# Shaping a nanobody against a DUF1795 domain-containing protein

Target, a DUF1795 domain-containing protein from a Planctomycetaceae bacterium (possibly one domain of it): MSSPFDLQKQTPPLIISAAFIPVMAPLDAGQLTDSMLSTEKQRAKVLEEKTVIVGGRLATRLLVEKESGDKTVHHLRLFSPNGEKLFVFQINAQPETLESFMPEVEAIIESIKFE

Starting nanobody: QVQLVESGGGLVQAGGSLRLSCAASGRTDDINIMGWFRQAQGKEREFVATIFWSSGGPYYTNSVKGRFTISRDDATNTVYLQMNSLKPEDTAIYYCAAEVNGNWFLFFQPRGYDYWGQGTQVTVSS

The two are predicted to dock like this:
């Protein structure tokens, strides 16, 4: 599968990435989502995990804190099943950078439309 | 820094089986996913299978479903690819790969991975 949705939007100093990931056996969309959530929580402190609405669809919103070398990094993720594909939105950033640009990030998230 | 070493390749008749191993060493605590890719002569490197490290959940390309099984051994930081019902079309160099930076949503593409092994040749004769 090629992904026409392999979109990367660079917002200085943040890089925002979004994609649709095909759901392939043996996993269904929920199981794929659970695997990705588990991967993000690996060696991480969960700061926020909740269900939100993105583009009219349910999404899991996850914010974790990880240590990368001597640095603290925040990972913000959205996972939203969309039929036989999984929508993924991601930002990795230092905590202060993500906090500074959170209003812009929230506006971008609110602007997401599916179909 | 992660080093990956593949083994287990070889020559096998159609219908036969092989088990590939990929041993990871170095800074393995950062690994998020590991996967297998293959490259047939004259073709681009293509996705075969990926395993999510924490959940162990597998993800396969369509042409190998039901025939190949990816698994892992946490104690030895080793990933396996059990290949059954092999076909001549499975002939390729098989590469192990690991992703450590957290940008793993491209796990089905070579560019989604940070470290690669040297490759092991699998040849399936008719």
């Amino acid at each position: 599968m090629s992904s026409p949705f392999d979109l990367q939007k660079q917002t200085p100093p943040l890089i925002i990435s979004a994609a649709f990931i095909p759901v392939m056996a043996p996993l269904d969309a929920g199981q794929l989502t659970d695997s990705m959530l588990s991967t993000e929580k690996q060696r991480a402190k969960v700061l926020e995990e909740k269900t939100v609405i993105v583009g009219g669809r349910l999404a899991t919103r996850l914010l974790v804190e990880k240590e990368s070398g001597d640095k603290t990094v925040h990972h913000l993720r959205l996972f939203s099943p969309n039929g036989e594909k999984l929508f993924v939105f991601q930002i990795n950033a230092q905590p202060e950078t993500l906090e500074s640009f959170m209003p812009e990030v929230e506006a971008i998230i609110e602007s997401i439309k599916f179909e | 820094q992660v080093q990956l070493v593949e083994s287990g390749g070889g020559l096998v008749q159609a219908g036969g089986s092989l088990r590939l191993s990929c041993a990871a060493s170095g800074r393995t605590d950062d690994i998020n996913i590991m996967g297998w890719f293959r490259q047939a002569q004259g073709k681009e490197r293509e996705f075969v299978a990926t395993i999510f490290w924490s959940s162990g959940g597998p993800y396969y390309t369509n042409s190998v479903k039901g025939r190949f099984t990816i698994s892992r051994d946490d104690a030895t930081n080793t990933v396996y690819l059990q290949m059954n019902s092999l076909k001549p079309e499975d002939t390729a160099i098989y590469y192990c790969a690991a992703e450590v930076n957290g940008n793993w949503f491209l796990f089905f593409q070579p560019r989604g991975y940070d470290y690669w092994g040297q490759g092991t040749q699998v040849t399936v004769s008719s």

The site spans a helical stretch of the target, including L32, S35, M36, T39 and E40, and strands carrying I21, R77, F79, V88 and Q90. At the start, the binder's CDR2 lies against the helical stretch, CDR3 bridges helix and strands, and the CDR1 backbone hydrogen-bonds to target loop residues Q42 and R43.

All structures here are computed, and each effect reflects a prediction about the interface rather than a measurement. Numbering runs sequentially along each chain, without an antibody scheme. Every mutation is in the binder, and each variant is compared with the parent sequence, the best design up to that point.

## 1. W53->Y

With W53->Y in CDR2, predicted affinity decreases. The tryptophan only grazes target Q42, and the tyrosine variant cannot be placed reliably on the target. So slight a contact does not explain the loss, though the larger ring may help shape the loop.

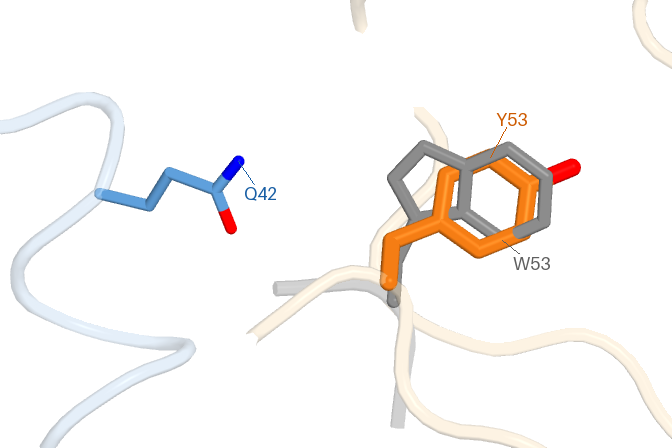
W53->Y beside target Q42, with the old side chain in gray, the new one in orange and target residues in blue. In every panel, a dashed line is a polar contact in that particular model; the discussion ignores those that don't recur across predictions.

## 2. G102->H

The CDR3 mutation G102->H is computed to be unfavorable. Glycine hydrogen-bonds through its backbone to target R77, whereas the histidine variant has no dependable binding geometry. Histidine may be a poor chemical match here, but one substitution cannot tell us how other side chains would fare.

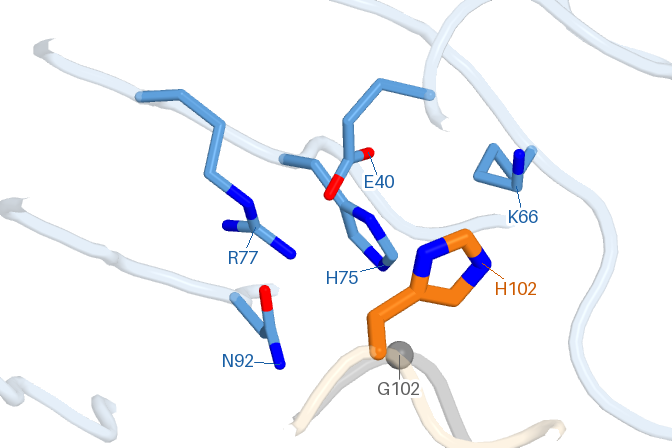
G102->H among target E40, K66, H75, R77 and N92.

## 3. S54->T

S54->T, in CDR2, is predicted to diminish binding. Serine rests against target S38 and hydrogen-bonds to the backbone of S38 and T39. Threonine keeps the hydroxyl, but its added methyl group may hinder that close approach. The variant's placement is too uncertain to confirm this.

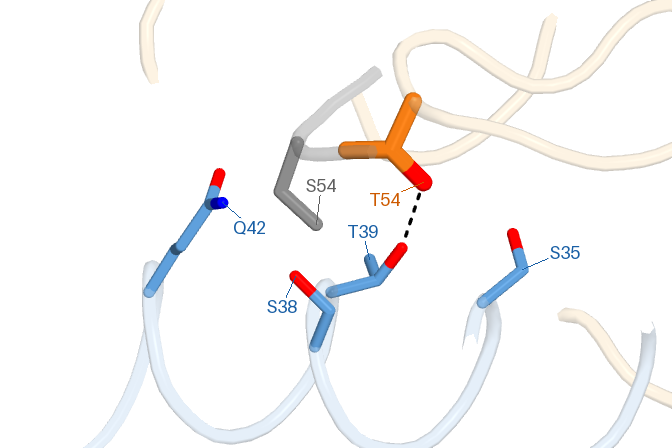
S54->T with target S35, S38, T39 and Q42.

## 4. Q109->H

Predicted binding is essentially unchanged by Q109->H in CDR3. Neither side chain makes a lasting contact with the target, which probably accounts for the tolerance. The parent sequence keeps glutamine.

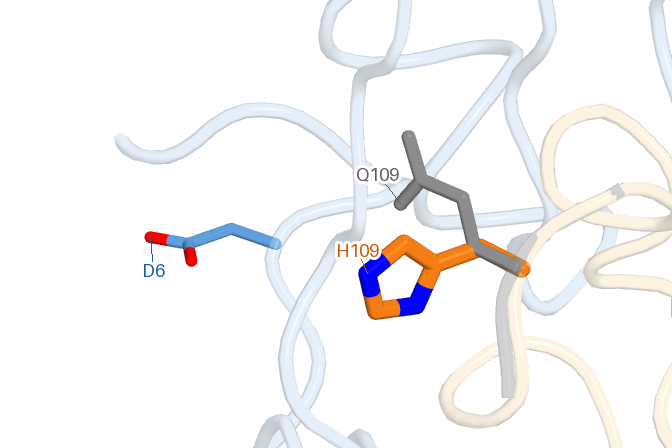
Q109->H shown with target D6.

## 5. S55->V

For S55->V in CDR2, predicted binding is reduced. Serine sits against target S35 and hydrogen-bonds to it; with valine, the complex is not modelled with confidence. Replacing a small hydroxyl-bearing side chain with a branched hydrocarbon may both remove the bond and crowd the helix.

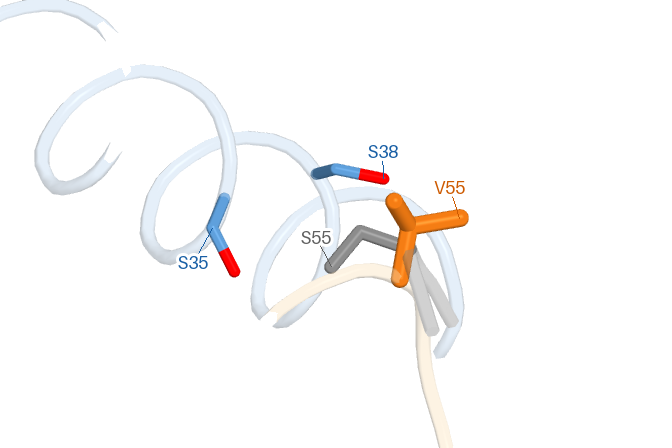
S55->V next to target S35 and S38.

## 6. F52->H

Predicted affinity decreases with F52->H in CDR2. Phenylalanine covers target L32, S35 and M36, a largely nonpolar face of the helix. The variant yields no trustworthy arrangement, but a smaller, more polar ring plausibly suits leucine and methionine less well.

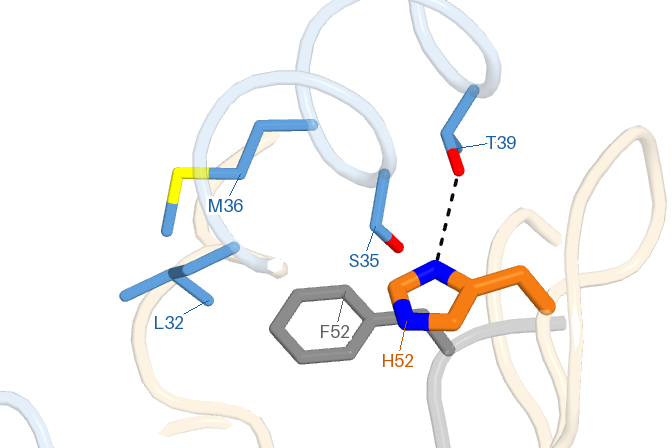
F52->H with target L32, S35, M36 and T39.

## 7. G57->S

G57->S, in CDR2, is predicted to boost binding greatly, and this variant becomes the parent sequence. Glycine scarcely reaches target S35, while serine hydrogen-bonds to it and also rests against target L27. Elsewhere, binder Y59 gains contact with target I21, and binder F107 loses target M36. The likely benefit is that a small polar side chain fills a gap and finds a hydrogen-bond partner there.

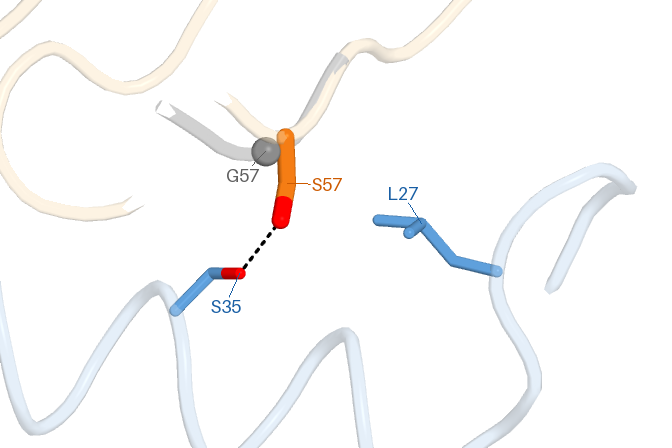
G57->S with target L27 and S35.

## 8. F52->D

F52->D is computed to be strongly unfavorable. The CDR2 ring that covers target L32, S35 and M36 is gone, and no reliable complex emerges. Burying a charged carboxylate against nonpolar side chains is generally costly. Together with the histidine result, this suggests that the position needs a sizeable hydrophobic group.

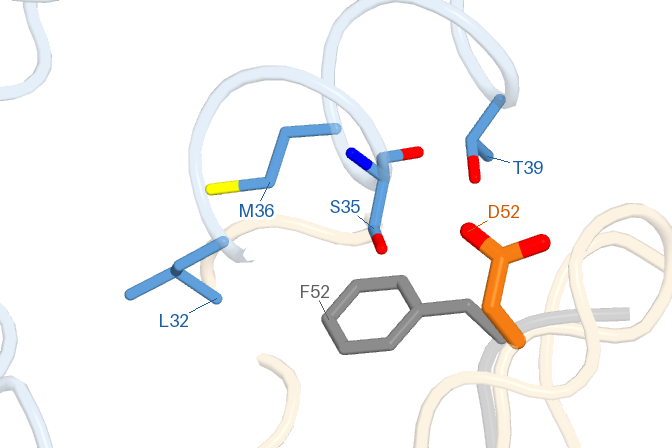
F52->D laid onto the parent sequence's pose, with target L32, S35, M36 and T39.

## 9. D30->I

D30->I in CDR1 leaves predicted affinity about the same and is not carried forward. In the parent sequence, aspartate forms a salt bridge with target R43; isoleucine bonds to that arginine through its backbone instead. Binder I31 and N32 lose hydrogen bonds to target Q42, while binder S54 gains contact with Q42 and binder F107 with target M36. These exchanges may roughly cancel.

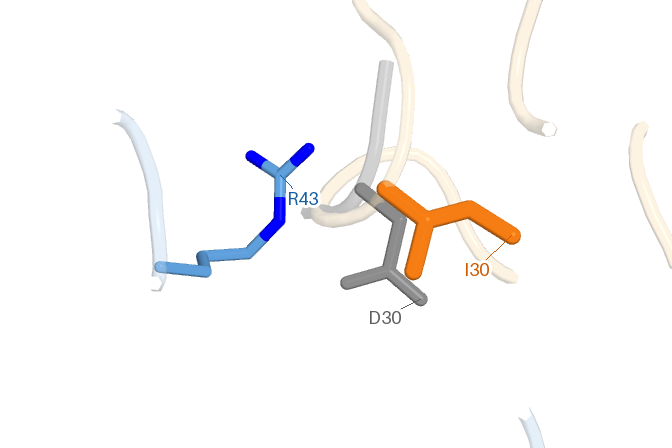
D30->I beside target R43.

## 10. N103->W

The CDR3 mutation N103->W is computed to be neutral, so asparagine stays. Its hydrogen bond to target Q90 gives way to an indole lying across target I15, Q90 and N92. There is evidently room for a large ring, but the broader contact seems only to repay the lost polar bond.

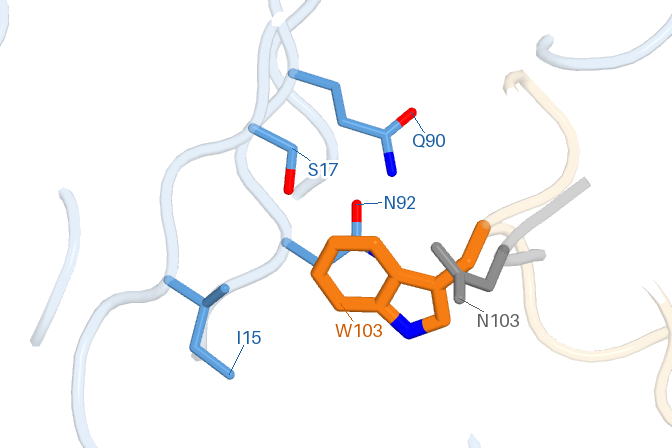
N103->W with target I15, S17, Q90 and N92.

## 11. F108->W

Predicted binding holds steady with F108->W in CDR3, and the parent sequence is retained. Both rings lean on target I21. Tryptophan also reaches target P22, and binder S54 picks up target Q42. Touching more of the target does not by itself improve a design.

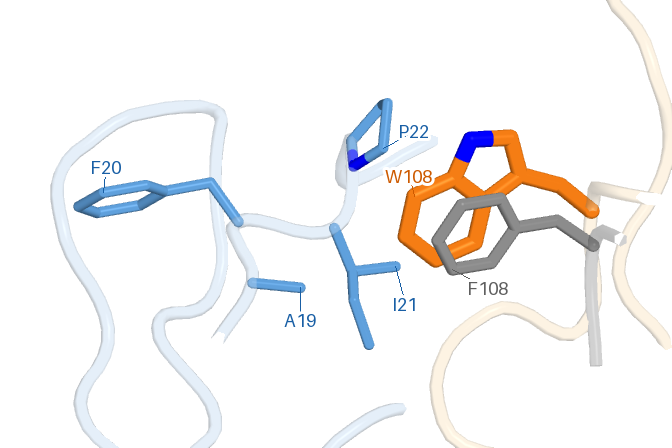
F108->W along target A19, F20, I21 and P22.

## 12. F105->P

With F105->P in CDR3, predicted affinity increases, and proline joins S57 in the parent sequence. Phenylalanine lies against target S17, A18, V88 and Q90, whereas the compact proline meets R77 and Q90.

Its neighbors make new contacts: binder L106 with target Q90, F107 with target M36, and F108 with target A19. Hydrogen bonds from binder N32 to target Q42 and from binder S55 to target S35 are lost. Proline restricts the backbone and removes bulk, either of which may let the rest of CDR3 settle more closely.

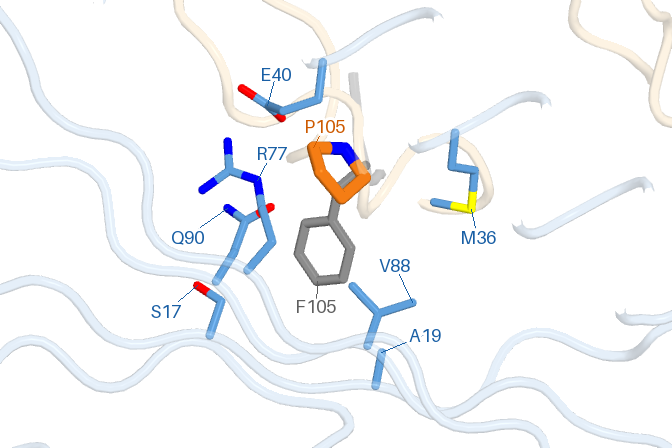
F105->P with target residues including S17, A19, R77, V88 and Q90.

## 13. L106->N

L106->N, in CDR3, is predicted to diminish binding. Leucine rests on target Q90, but asparagine only brushes target A19. Binder N103 also loses its bond to Q90, binder P105 leaves target R77, and binder Y59 leaves target L32. New hydrogen bonds from binder S54, S55 and N101 apparently do not compensate. Leucine's nonpolar bulk may help seat the loop on the strands.

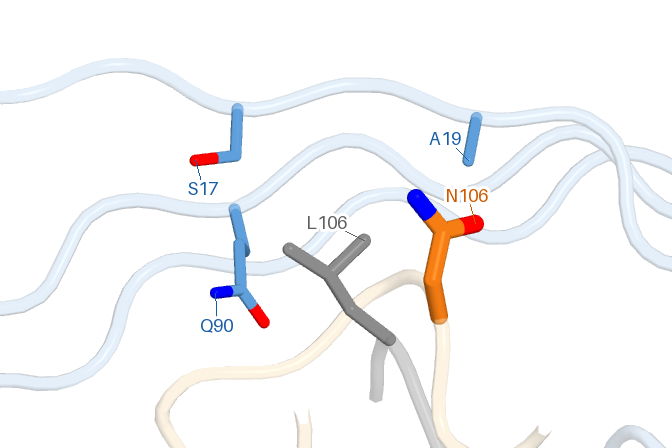
L106->N with target S17, A19 and Q90.

## 14. Y59->W

Predicted binding is reduced by Y59->W in CDR2. Tyrosine fits against target I21, P22 and L32 and hydrogen-bonds to the P22 backbone. Tryptophan keeps L32 but otherwise meets target V23 and L27, without that bond, and binder F108 loses target A19. Tyrosine's size and terminal hydroxyl appear to fit this spot better.

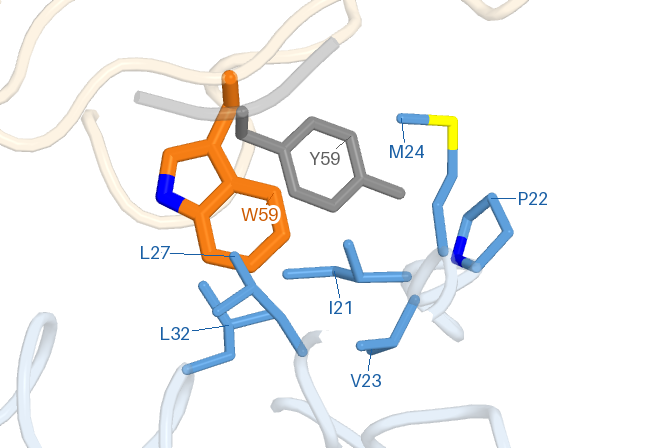
Y59->W among target I21, P22, V23, M24, L27 and L32.

## 15. G102->Y

Predicted affinity increases greatly with G102->Y in CDR3, which is added to the parent sequence. Glycine offers only backbone hydrogen bonds, here to target R77 and N92. Tyrosine nestles against target E40, K66 and H75, hydrogen-bonds to K66, and bonds through its backbone to target Q90.

The binder also shifts on the target. Its W104 gains target F79, its P105 gains target V88 and its F108 gains target M24, while its D30 releases target R43 and its Y59 leaves target I21. The gain may come from both the new side chain and this reseating. Tyrosine reaches farther than histidine and carries a hydroxyl, which could explain their opposite outcomes, although histidine is tested in a sequence lacking S57 and P105.

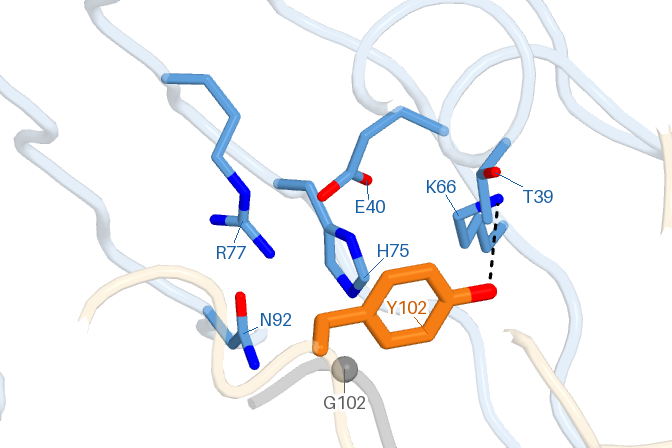
G102->Y with target T39, E40, K66, H75, R77 and N92.

## 16. F107->D

F107->D in CDR3 is computed to be highly unfavorable. Phenylalanine presses against target L32 and M36, while aspartate merely skims target A19 and I21. The binder moves, regaining CDR1 bonds to target Q42 and R43. However, binder Y102 loses its contact with target E40 and its bond to Q90, and binder W104 loses target M36. A charge at this hydrophobic patch seems to unsettle much of CDR3.

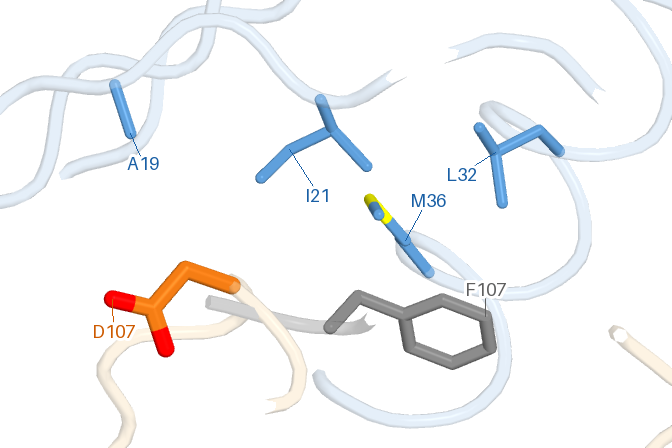
F107->D with target A19, I21, L32 and M36.

## 17. F107->L

Predicted binding is about unchanged with F107->L, and phenylalanine is kept. Leucine makes only glancing contact with target I21, L32 and M36, where the ring sits firmly on the latter two. Set beside the aspartate result, this suggests that nonpolar character matters more here than aromaticity or tight packing.

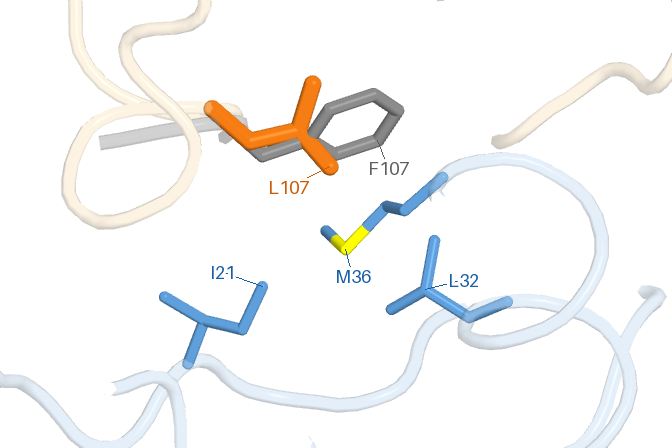
F107->L with target I21, L32 and M36.

## 18. W104->Y

The CDR3 mutation W104->Y is predicted to diminish binding sharply. Both residues contact target M36 and T39 and hydrogen-bond to E40, but tyrosine lies against E40 and no longer reaches target F79. Binder F108 also loses target M24, while binder S54 and S55 regain hydrogen bonds to the target helix. The larger indole is probably needed to span the gap between helix and strand.

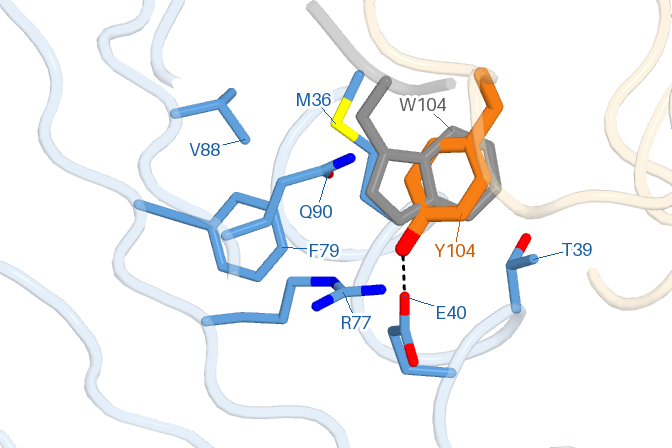
W104->Y with target residues including M36, T39, E40 and F79.

## The final design and what the target wants

The best design carries G57->S, F105->P and G102->Y. Its predicted binding is far better than that of the starting nanobody, and its interface is modelled with confidence.

Final sequence: QVQLVESGGGLVQAGGSLRLSCAASGRTDDINIMGWFRQAQGKEREFVATIFWSSGSPYYTNSVKGRFTISRDDATNTVYLQMNSLKPEDTAIYYCAAEVNYNWPLFFQPRGYDYWGQGTQVTVSS

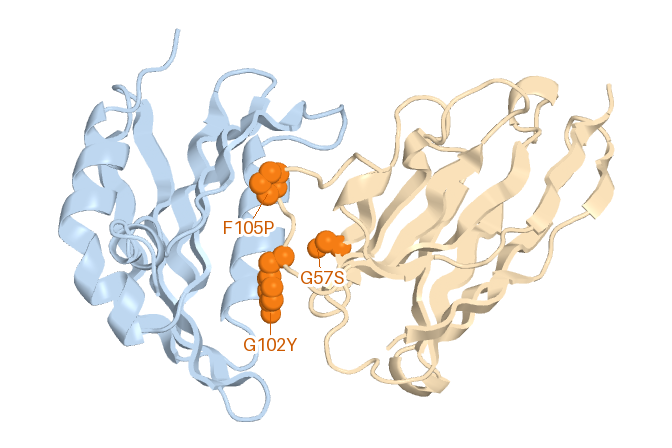
The final complex, with the target in pale blue, the binder in pale orange and the side chains that differ from the start as orange spheres.

The predictions favor hydrophobic cover over target L32 and M36, supplied by binder F52 and a nonpolar residue at 107, where phenylalanine and leucine both serve. They favor tryptophan at binder position 104, linking the target helix to F79 while bonding to E40. Tyrosine is preferred at binder 102, against target E40, K66 and H75, and at binder 59, which in the final model contacts target L27 and L32 and hydrogen-bonds to S35 and the Q31 backbone.

Around these anchors, the predictions favor proline at binder 105, leucine at 106, tryptophan at 53 and small serines at 54, 55 and 57. The hydrogen bonds of those serines do not persist in the final model, so their role there is less certain. Binder positions 30, 103, 108 and 109 each tolerate the one alternative tried.

The changes to avoid, by these predictions, are aspartate at binder 52 or 107, histidine at 52, branched replacements for S54 or S55, and swaps between tyrosine and tryptophan at 53, 59 or 104.